Minibinder design review: shikimate kinase from Desulfobacterales

The binder covers a patch of Desulfobacterales shikimate kinase made up of two helices, with adjoining strands and loops. The helices offer aromatic side chains, while the margins offer charged groups and exposed backbone. Every structure and binding outcome here comes from computer modeling, with nothing measured.

Target sequence: MFNNIYLTGYRCTGKTTVGRILAERMHRHVVDTDGFIVGYAGASVDEIVKRDGWEGFRKLERFALRQVADGEKAVVATGGGIVLSPENRRLMRGSGVVIWLKARVHTLARRMAADEATATQRPSLTGARVEDEIASVLAERDPLYREAAHVTIETDGMSPDEVAEEILRQVKDV

Starting 63-residue binder: MEKEKEKIIEEAKRIYNMLLYNQKPYKFSGKFEKAFKLLENKDEEKAVEELKEIIEEMEKEIE

Folding the sequences together gives this model.
């Protein structure tokens, strides 16, 4: 029996960093599904979406997850939209333990603003608009994250090491 | 012809290196390894044919 650990949640919840720490502590491989897609396609996520649309990206995402789910035990950091597909939700629950890394809208907005600044981004209209956009996306996705998850971790105020430790504590009971 | 073969080999190396980076035995990793052994043994035409087939098989699995 092979059990993956899937980390889900909106962007900037720390899935990749937490996943790396967790995999190290558990002596497992770490896989990032977006990294798998980028490596397979030879193109960035933005390039794939420009070329093939979100529909094309979601096809690659489903393909990547099927490859990852069929292998040996891993910690899998997933893209924020992976839960949009019912097939992905079923596959993750059927092949491992699904962890939702949850953060408040305000926290996510701050982290996203920092990322945009380093990517030479012009300011959007307002910080309030960013928070409204995040809240709108999460209103759609939060039920899906919740449905897919075996465990939910409220990450606000926690370091990546603390989040990984809490995951370890929770998966021992499962 | 020569350019086409080089493109196929380059694409296959990129995909295989991505699979190795994850250090997880994937369905396709073994197929790539066998094909690259043909290339090491200087059976370039057969190796390129095998690599192309692997890539096409992966493409068929994308919905």
């Amino acid at each position: 029996m092979f059990n993956n650990i899937y980390l889900t949640g909106y962007r900037c919840t720390g899935k990749t960093t937490v996943g790396r720490i967790l995999a190290e502590r558990m002596h497992r491989h770490v896989v990032d599904t977006d990294g798998f897609i980028v490596g397979y396609a030879g193109a960035s996520v933005d390039e794939i979406v420009k070329r093939d649309g979100w529909e094309g990206f979601r096809k690659l995402e489903r393909f990547a997850l099927r490859q990852v789910a069929d292998g040996e035990k891993a910690v899998v950091a997933t893209g924020g939209g992976i839960v949009l597909s019912p097939e992905n939700r079923r596959l993750m629950r059927g092949s491992g333990v699904v962890i939702w890394l949850k953060a408040r809208v305000h926290t996510l907005a701050r982290r996203m603003a920092a990322d945009e600044a380093t990517a030479t981004q012009r300011p959007s209209l307002t910080g309030a608009r960013v928070e409204d956009e995040i809240a709108s996306v999460l209103a759609e996705r939060d039920p899906l994250y919740r449905e897919a998850a075996h465990v939910t971790i409220e990450t606000d105020g926690m370091s990546p090491d603390e989040v990984a430790e809490e995951i370890l504590r929770q998966v021992k009971d499962v | 012809m020569e350019k086409e073969k080089e493109k196929i080999i380059e694409e296959a190396k990129r995909i295989y290196n991505m699979l190795l980076y994850n250090q997880k035995p994937y369905k396709f990793s073994g197929k790539f390894e066998k094909a690259f052994k043909l290339l090491e043994n200087k059976d370039e035409e057969k190796a390129v044919e095998e690599l192309k087939e692997i890539i096409e098989e992966m493409e068929k699995e994308i919905e």

The binder's first helix lies across target Phe36 and Tyr40, the following loop reaches target His29, Val68 and Glu72, and its third helix meets target Phe63. Edited residues always belong to the binder. Each round is compared with the parent sequence, the best design so far, and edits carry forward only if they improve on it.

Round 1. Phe28Tyr/Glu61Leu changes a residue that grazes target Gln67 and another that rests on target Phe63, hydrogen-bonds to Gln67 and makes a backbone hydrogen bond with Arg66. Predicted affinity decreases sharply relative to the parent sequence. The variant has no reliable placement on the target. Leucine cannot make the side-chain bond to Gln67, a plausible cost, though the tyrosine may contribute.

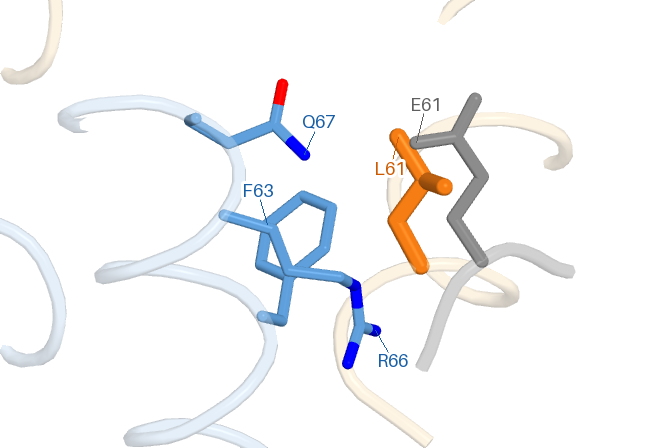
Glu61Leu overlaid on the earlier pose near target Phe63, Arg66 and Gln67, with the old side chain gray, the new one orange and target residues blue. Each close-up shows one of several predicted models, with close polar atoms joined by dashes; the discussion ignores those that don't recur across predictions.

Round 2. Phe28His/Ile62Gln again alters the light contact with target Gln67, along with an isoleucine nestled among target Tyr40, Lys59, Leu60 and Phe63. The binder is predicted to bind much less tightly, and its position becomes uncertain. A polar amide probably suits that largely nonpolar pocket poorly, although His28 could also be responsible.

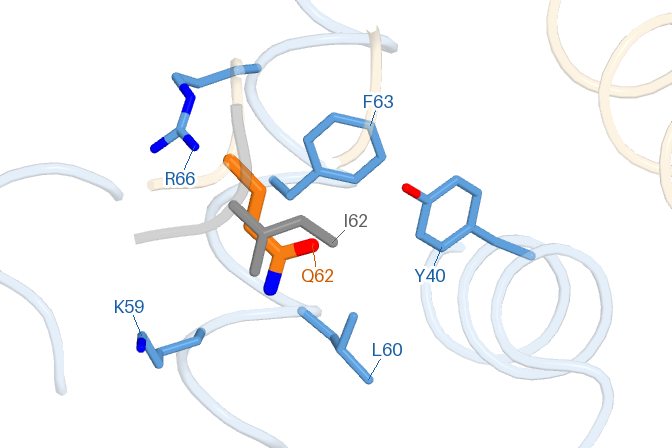
Ile62Gln with target Tyr40, Lys59, Leu60, Phe63 and Arg66.

Round 3. Arg14Phe/Asn22Leu replaces an arginine that hydrogen-bonds to the backbone of target Gly39 and Tyr40 and touches Gly42, plus an asparagine against target Val31. The pair greatly hinders predicted binding, leaving no dependable model of the complex. Phenylalanine cannot donate hydrogen bonds to the carbonyls at the end of that target helix, which may explain part of the loss.

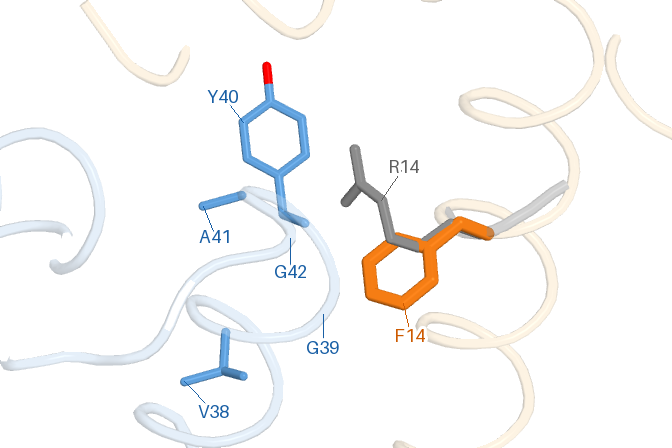
Arg14Phe overlaid on the earlier pose near target Gly39, Tyr40 and Gly42.

Round 4. Leu19Tyr/Glu61Trp enlarges the leucine touching target Phe36 and the glutamate beside target Phe63, Arg66 and Gln67. The modeled complex weakens markedly and has no settled arrangement. Either ring could crowd the interface, and tryptophan also gives up the carboxylate that can accept a hydrogen bond from Gln67.

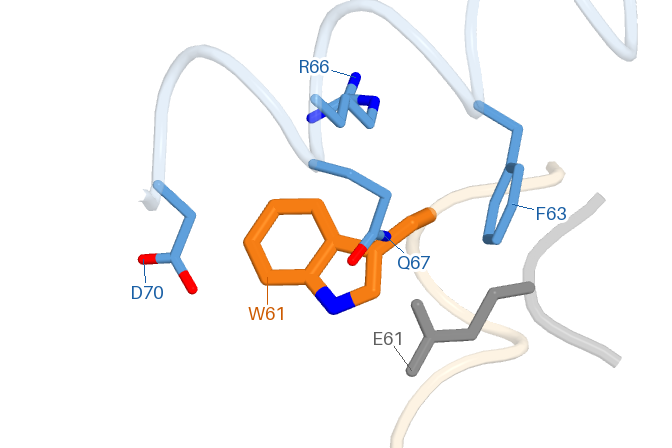
Glu61Trp with target Phe63, Arg66, Gln67 and Asp70.

Round 5. Lys24Arg/Glu61Asp preserves both charges. Lys24 bonds to the backbone of target Val68 and Glu72 and lies against Ala74, while Glu61 reaches target Gln67. Computed affinity falls steeply, and the binder cannot be placed with confidence. Charge alone seems insufficient: aspartate may be too short, or arginine's broad tip may fit the loop badly.

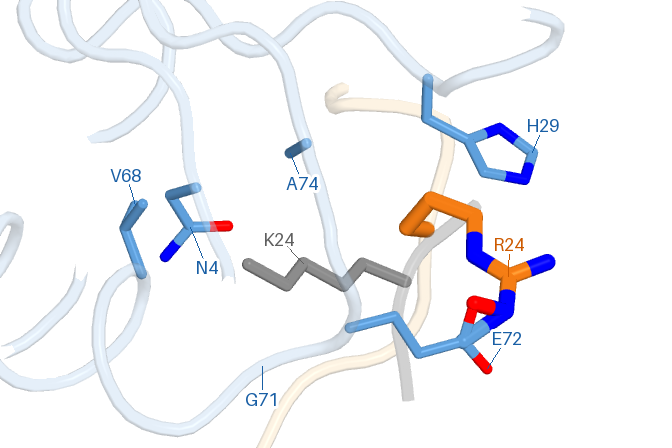
Lys24Arg with target His29, Val68, Gly71, Glu72 and Ala74.

Round 6. Asn22Leu/Glu63Gln changes the contact with target Val31 and neutralizes the binder's last residue, which brushes target Lys59. The binder is expected to bind less tightly, though the drop is smaller than in the preceding rounds. No trustworthy pose emerges to explain it. Both variants carrying Leu22 have now lost ground, hinting that leucine gains little beside Val31.

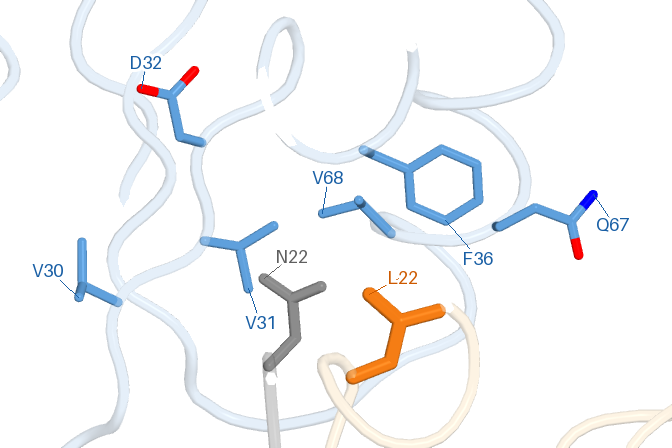
Asn22Leu with target Val31, Asp32, Phe36 and Val68.

Round 7. Ile62Trp/Glu63Asp enlarges the residue between target Tyr40, Lys59, Leu60 and Phe63 and shortens its neighbor near Lys59. These edits severely hinder modeled binding, and the docking is unresolved. Tryptophan is probably too large for the pocket, though the aspartate's effect cannot be separated.

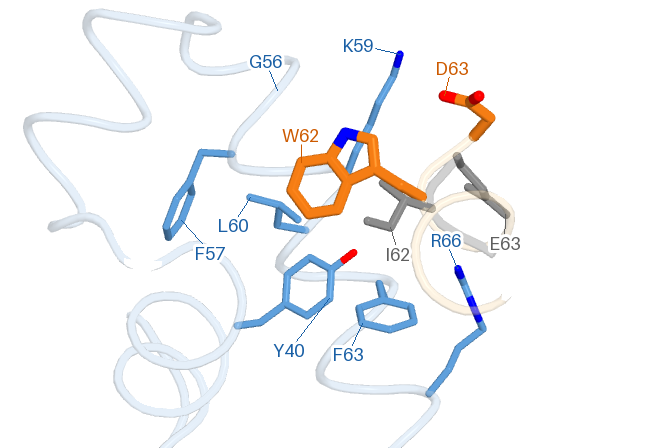
Ile62Trp/Glu63Asp overlaid on the earlier pose near target Tyr40, Lys59, Leu60 and Phe63.

Round 8. Arg14Asp/Glu63Arg reverses the charges facing the target's Gly39 and Tyr40 backbone and its Lys59. The complex is predicted to weaken greatly, with no clear binding mode. Both changes look electrostatically unfavorable, putting an acid near backbone carbonyls and an arginine near a lysine.

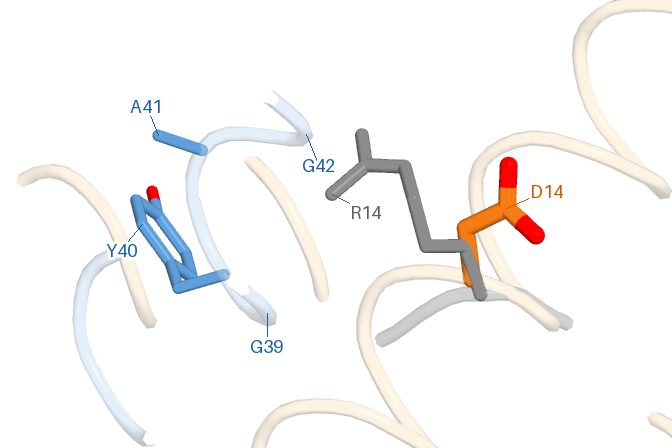
Arg14Asp overlaid on the earlier pose near target Gly39, Tyr40, Ala41 and Gly42.

Round 9. Met18His/Glu61His replaces the methionine spanning target Phe36, Gly39 and Tyr40, and the glutamate bonded to target Gln67. Expected affinity decreases by a wide margin, and the binder's location is again uncertain. A rigid, polar ring may follow the aromatic surface less well than flexible methionine. Every variant that replaces Glu61 has also fared badly, though each has a second edit.

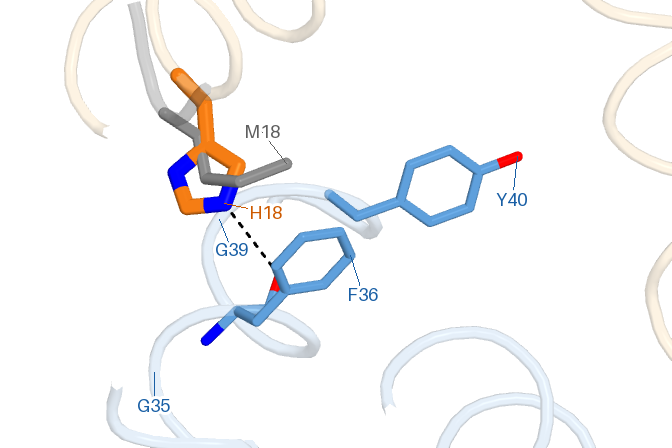
Met18His with target Gly35, Phe36, Gly39 and Tyr40.

Round 10. Asn22Phe/Ile62Val changes the asparagine against target Val31 and trims the isoleucine among target Tyr40, Lys59, Leu60 and Phe63. The binder is predicted to bind far more tightly, and this becomes the parent sequence. Phe22 spreads over target Val31, Asp32, Gly35 and Phe36, while Val62 keeps the isoleucine's partners. The added contacts suggest that a flat ring covers this surface well, helped by the absence of a side chain on Gly35, but neither edit is tested alone.

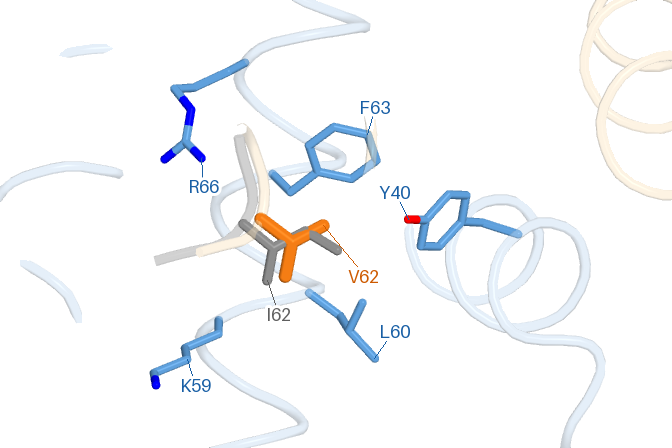
Ile62Val with target Tyr40, Lys59, Leu60, Phe63 and Arg66.

Round 11. Pro25Ile/Tyr26Phe alters the loop, where proline touches target Glu72 and tyrosine sits against target Phe36, Gln67 and Val68. Together they strongly hinder predicted binding, and no credible pose remains. Phenylalanine keeps the ring, whereas isoleucine removes proline's restraint on the backbone, so a loosened loop is the likelier cause.

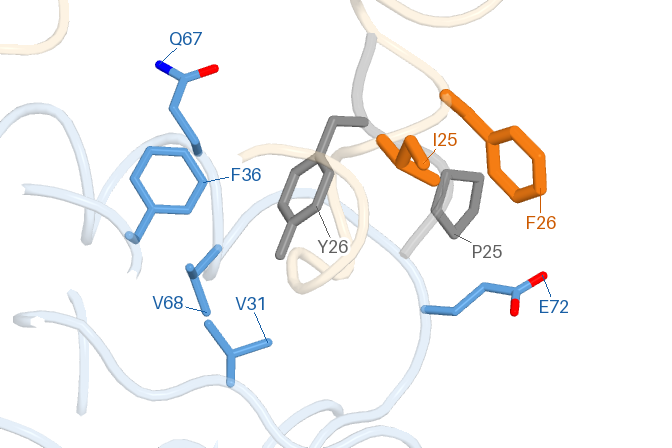
Pro25Ile/Tyr26Phe overlaid on the earlier pose near target Phe36, Gln67, Val68 and Glu72.

Round 12. Gln23Gly/Pro25Ile removes a side chain that touches and hydrogen-bonds to target His29, along with the proline beside target Glu72. The computed complex weakens drastically and lacks a defined geometry. Both edits should make the loop more flexible, and Ile25 is shared with the previous round's loss.

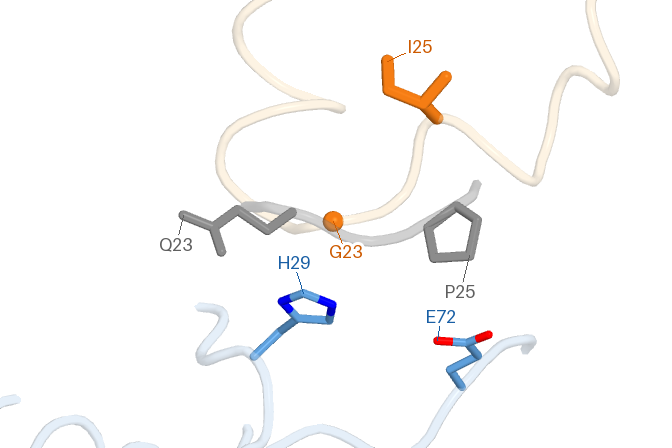
Gln23Gly/Pro25Ile overlaid on the earlier pose near target His29 and Glu72.

Round 13. Glu11Arg/Glu63Gln changes one glutamate with no lasting target contact and another that skims target Lys59. Predicted affinity is roughly maintained, so the parent sequence stays. Arg11 just reaches target Tyr40, and Gln63 remains in slight contact with Lys59. Both positions seem peripheral here, although opposing effects could cancel.

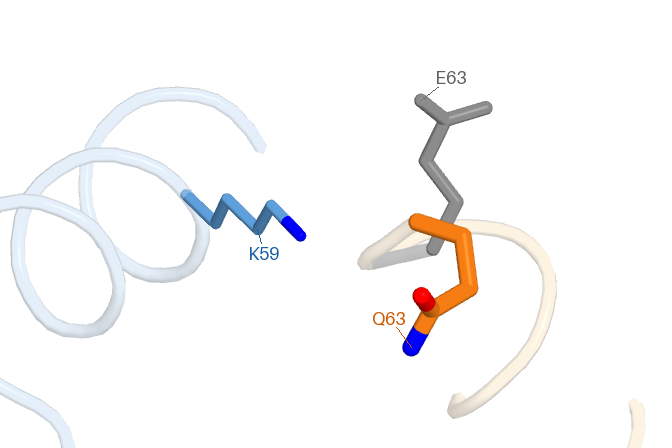
Glu63Gln with target Lys59.

Round 14. Glu11Arg/Tyr26Phe pairs the same edit at a position clear of the target with removal of the hydroxyl from the ring against target Phe36, Gln67 and Val68. In the model the binder appears to bind much more tightly, and both edits enter the parent sequence. Phe26 keeps those partners, and Arg11 only grazes target Tyr40. Binder Lys24 gains a hydrogen bond to the backbone of target Asp70, Glu63 now forms a salt bridge with target Lys59, and Gln23 no longer rests against target His29. Since Arg11 brought no evident gain in round 13, Phe26 is the likelier contributor, perhaps because the site is awkward for a hydroxyl. This also strengthens the case against Ile25 in round 11.

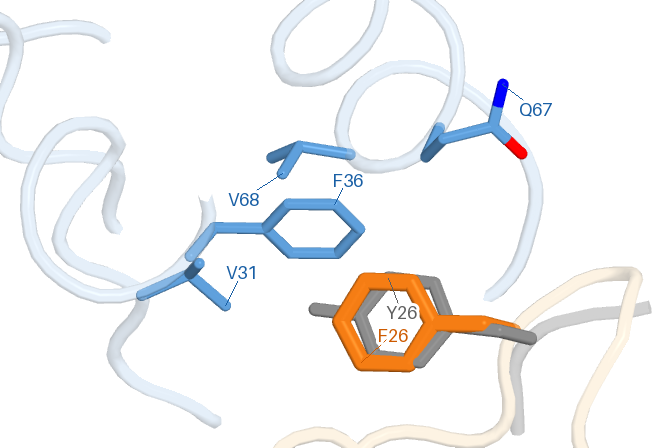
Tyr26Phe with target Val31, Phe36, Gln67 and Val68.

Round 15. Leu19Phe/Phe26His changes two residues that touch target Phe36, the second also meeting Gln67 and Val68. The pair substantially hinders expected binding. Phe19 still touches Phe36, but His26 trades its nonpolar contacts for a hydrogen bond to Gln67. Binder Phe22 leaves target Gly35 and picks up Gln67 and Val68, while Arg14 gains contact with target Gly39 but loses Gly42 and its bond to the Tyr40 backbone. The new hydrogen bond apparently cannot repay the lost packing, and the larger Phe19 may add to the rearrangement.

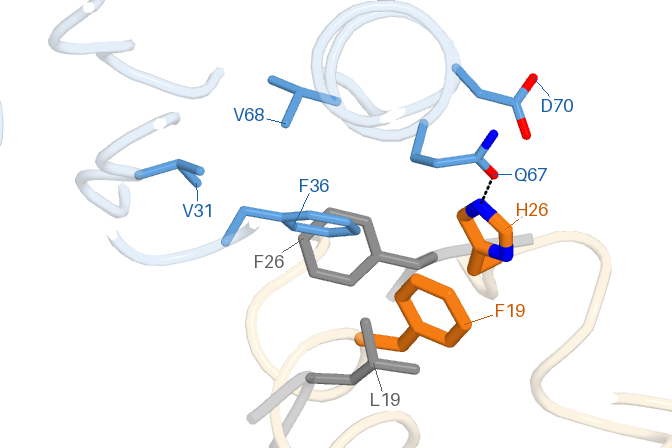
Leu19Phe/Phe26His with target Val31, Phe36, Gln67, Val68 and Asp70.

Round 16. Leu19Tyr/Glu63Asp enlarges the leucine on target Phe36 and shortens the glutamate paired with target Lys59. The predicted complex weakens considerably. Tyr19 still meets Phe36, but Asp63 makes only a glancing contact in place of the salt bridge. Binder Gln23 regains its packing with target His29, while Lys24 loses target Asp70 and Ala74, and Pro25 loses target Glu72. The ring may displace the loop, and aspartate may lack the reach for Lys59.

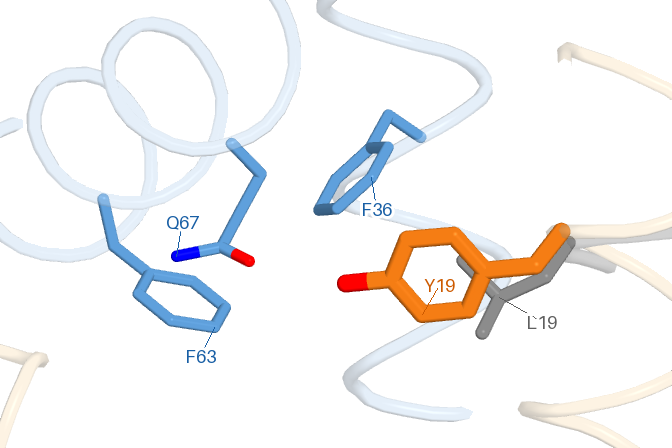
Leu19Tyr with target Phe36, Phe63 and Gln67.

Round 17. Phe22Gly/Glu63Gln removes the ring covering target Val31, Gly35 and Phe36 and the charge paired with target Lys59. Modeled affinity decreases sharply, and the binder has no assured position. Gln63 was tolerated in round 13, albeit in an earlier parent sequence, so suspicion falls mainly on glycine, which leaves the patch uncovered and tends to destabilize helices.

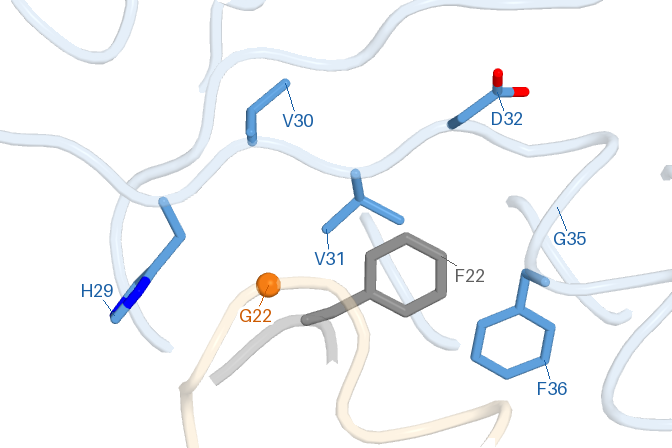
Phe22Gly overlaid on the earlier pose near target Val31, Asp32, Gly35 and Phe36.

Round 18. Phe22Leu/Met58Ala shrinks that same ring and the methionine lying against target Tyr40 and Phe63. The binder is predicted to bind far less tightly, with no convincing placement. Both edits remove nonpolar surface, and either could account for the loss, though this result matches the other Leu22 variants.

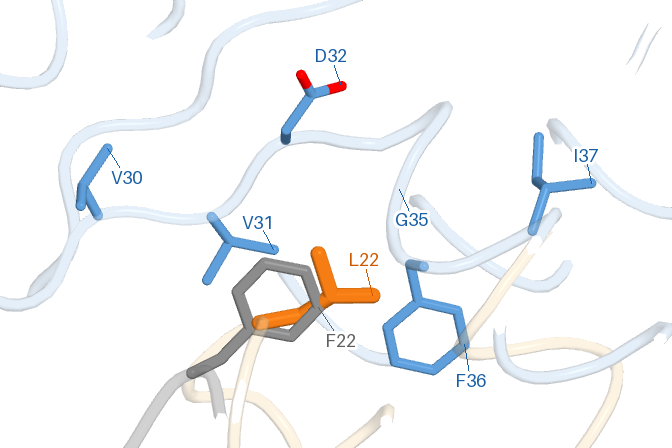
Phe22Leu overlaid on the earlier pose near target Val31, Asp32, Gly35 and Phe36.

The best design is that of round 14, carrying Glu11Arg/Asn22Phe/Tyr26Phe/Ile62Val. It is predicted to bind far better than the starting design, and its interface is modeled with confidence.

Final sequence: MEKEKEKIIERAKRIYNMLLYFQKPFKFSGKFEKAFKLLENKDEEKAVEELKEIIEEMEKEVE

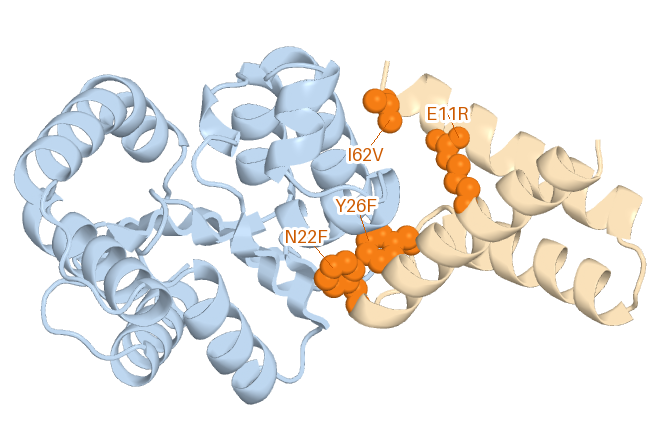
The whole final complex, with the target pale blue, the binder pale orange and side chains that differ from the start as orange spheres.

The predictions favor close nonpolar coverage of the target's aromatic residues. Around target Phe36, that means phenylalanine at binder position 22, reaching Val31 and Gly35, and at 26, reaching Gln67 and Val68, with leucine at 19. Binder Met18 spans target Phe36 and Tyr40, Ile15 adds to the Tyr40 contact, and Met58 and a compact branched residue such as Val62 lie between target Tyr40 and Phe63.

At the rim, the models favor long polar side chains on the binder: Arg14 for the target's Gly39 and Tyr40 backbone, Lys24 for its Asp70 and Glu72 backbone, and Glu61 for its Gln67. Pro25 appears to hold the binder's loop in shape, while positions 11 and 63 look less decisive, although Glu63 can pair with target Lys59. The predictions argue against rings at 19, leucine or glycine at 22, histidine at 18 or 26, a polar or bulky residue at 62, and replacing Arg14, Pro25 or Glu61. Because every round combines two edits, each preference for a single position remains an inference.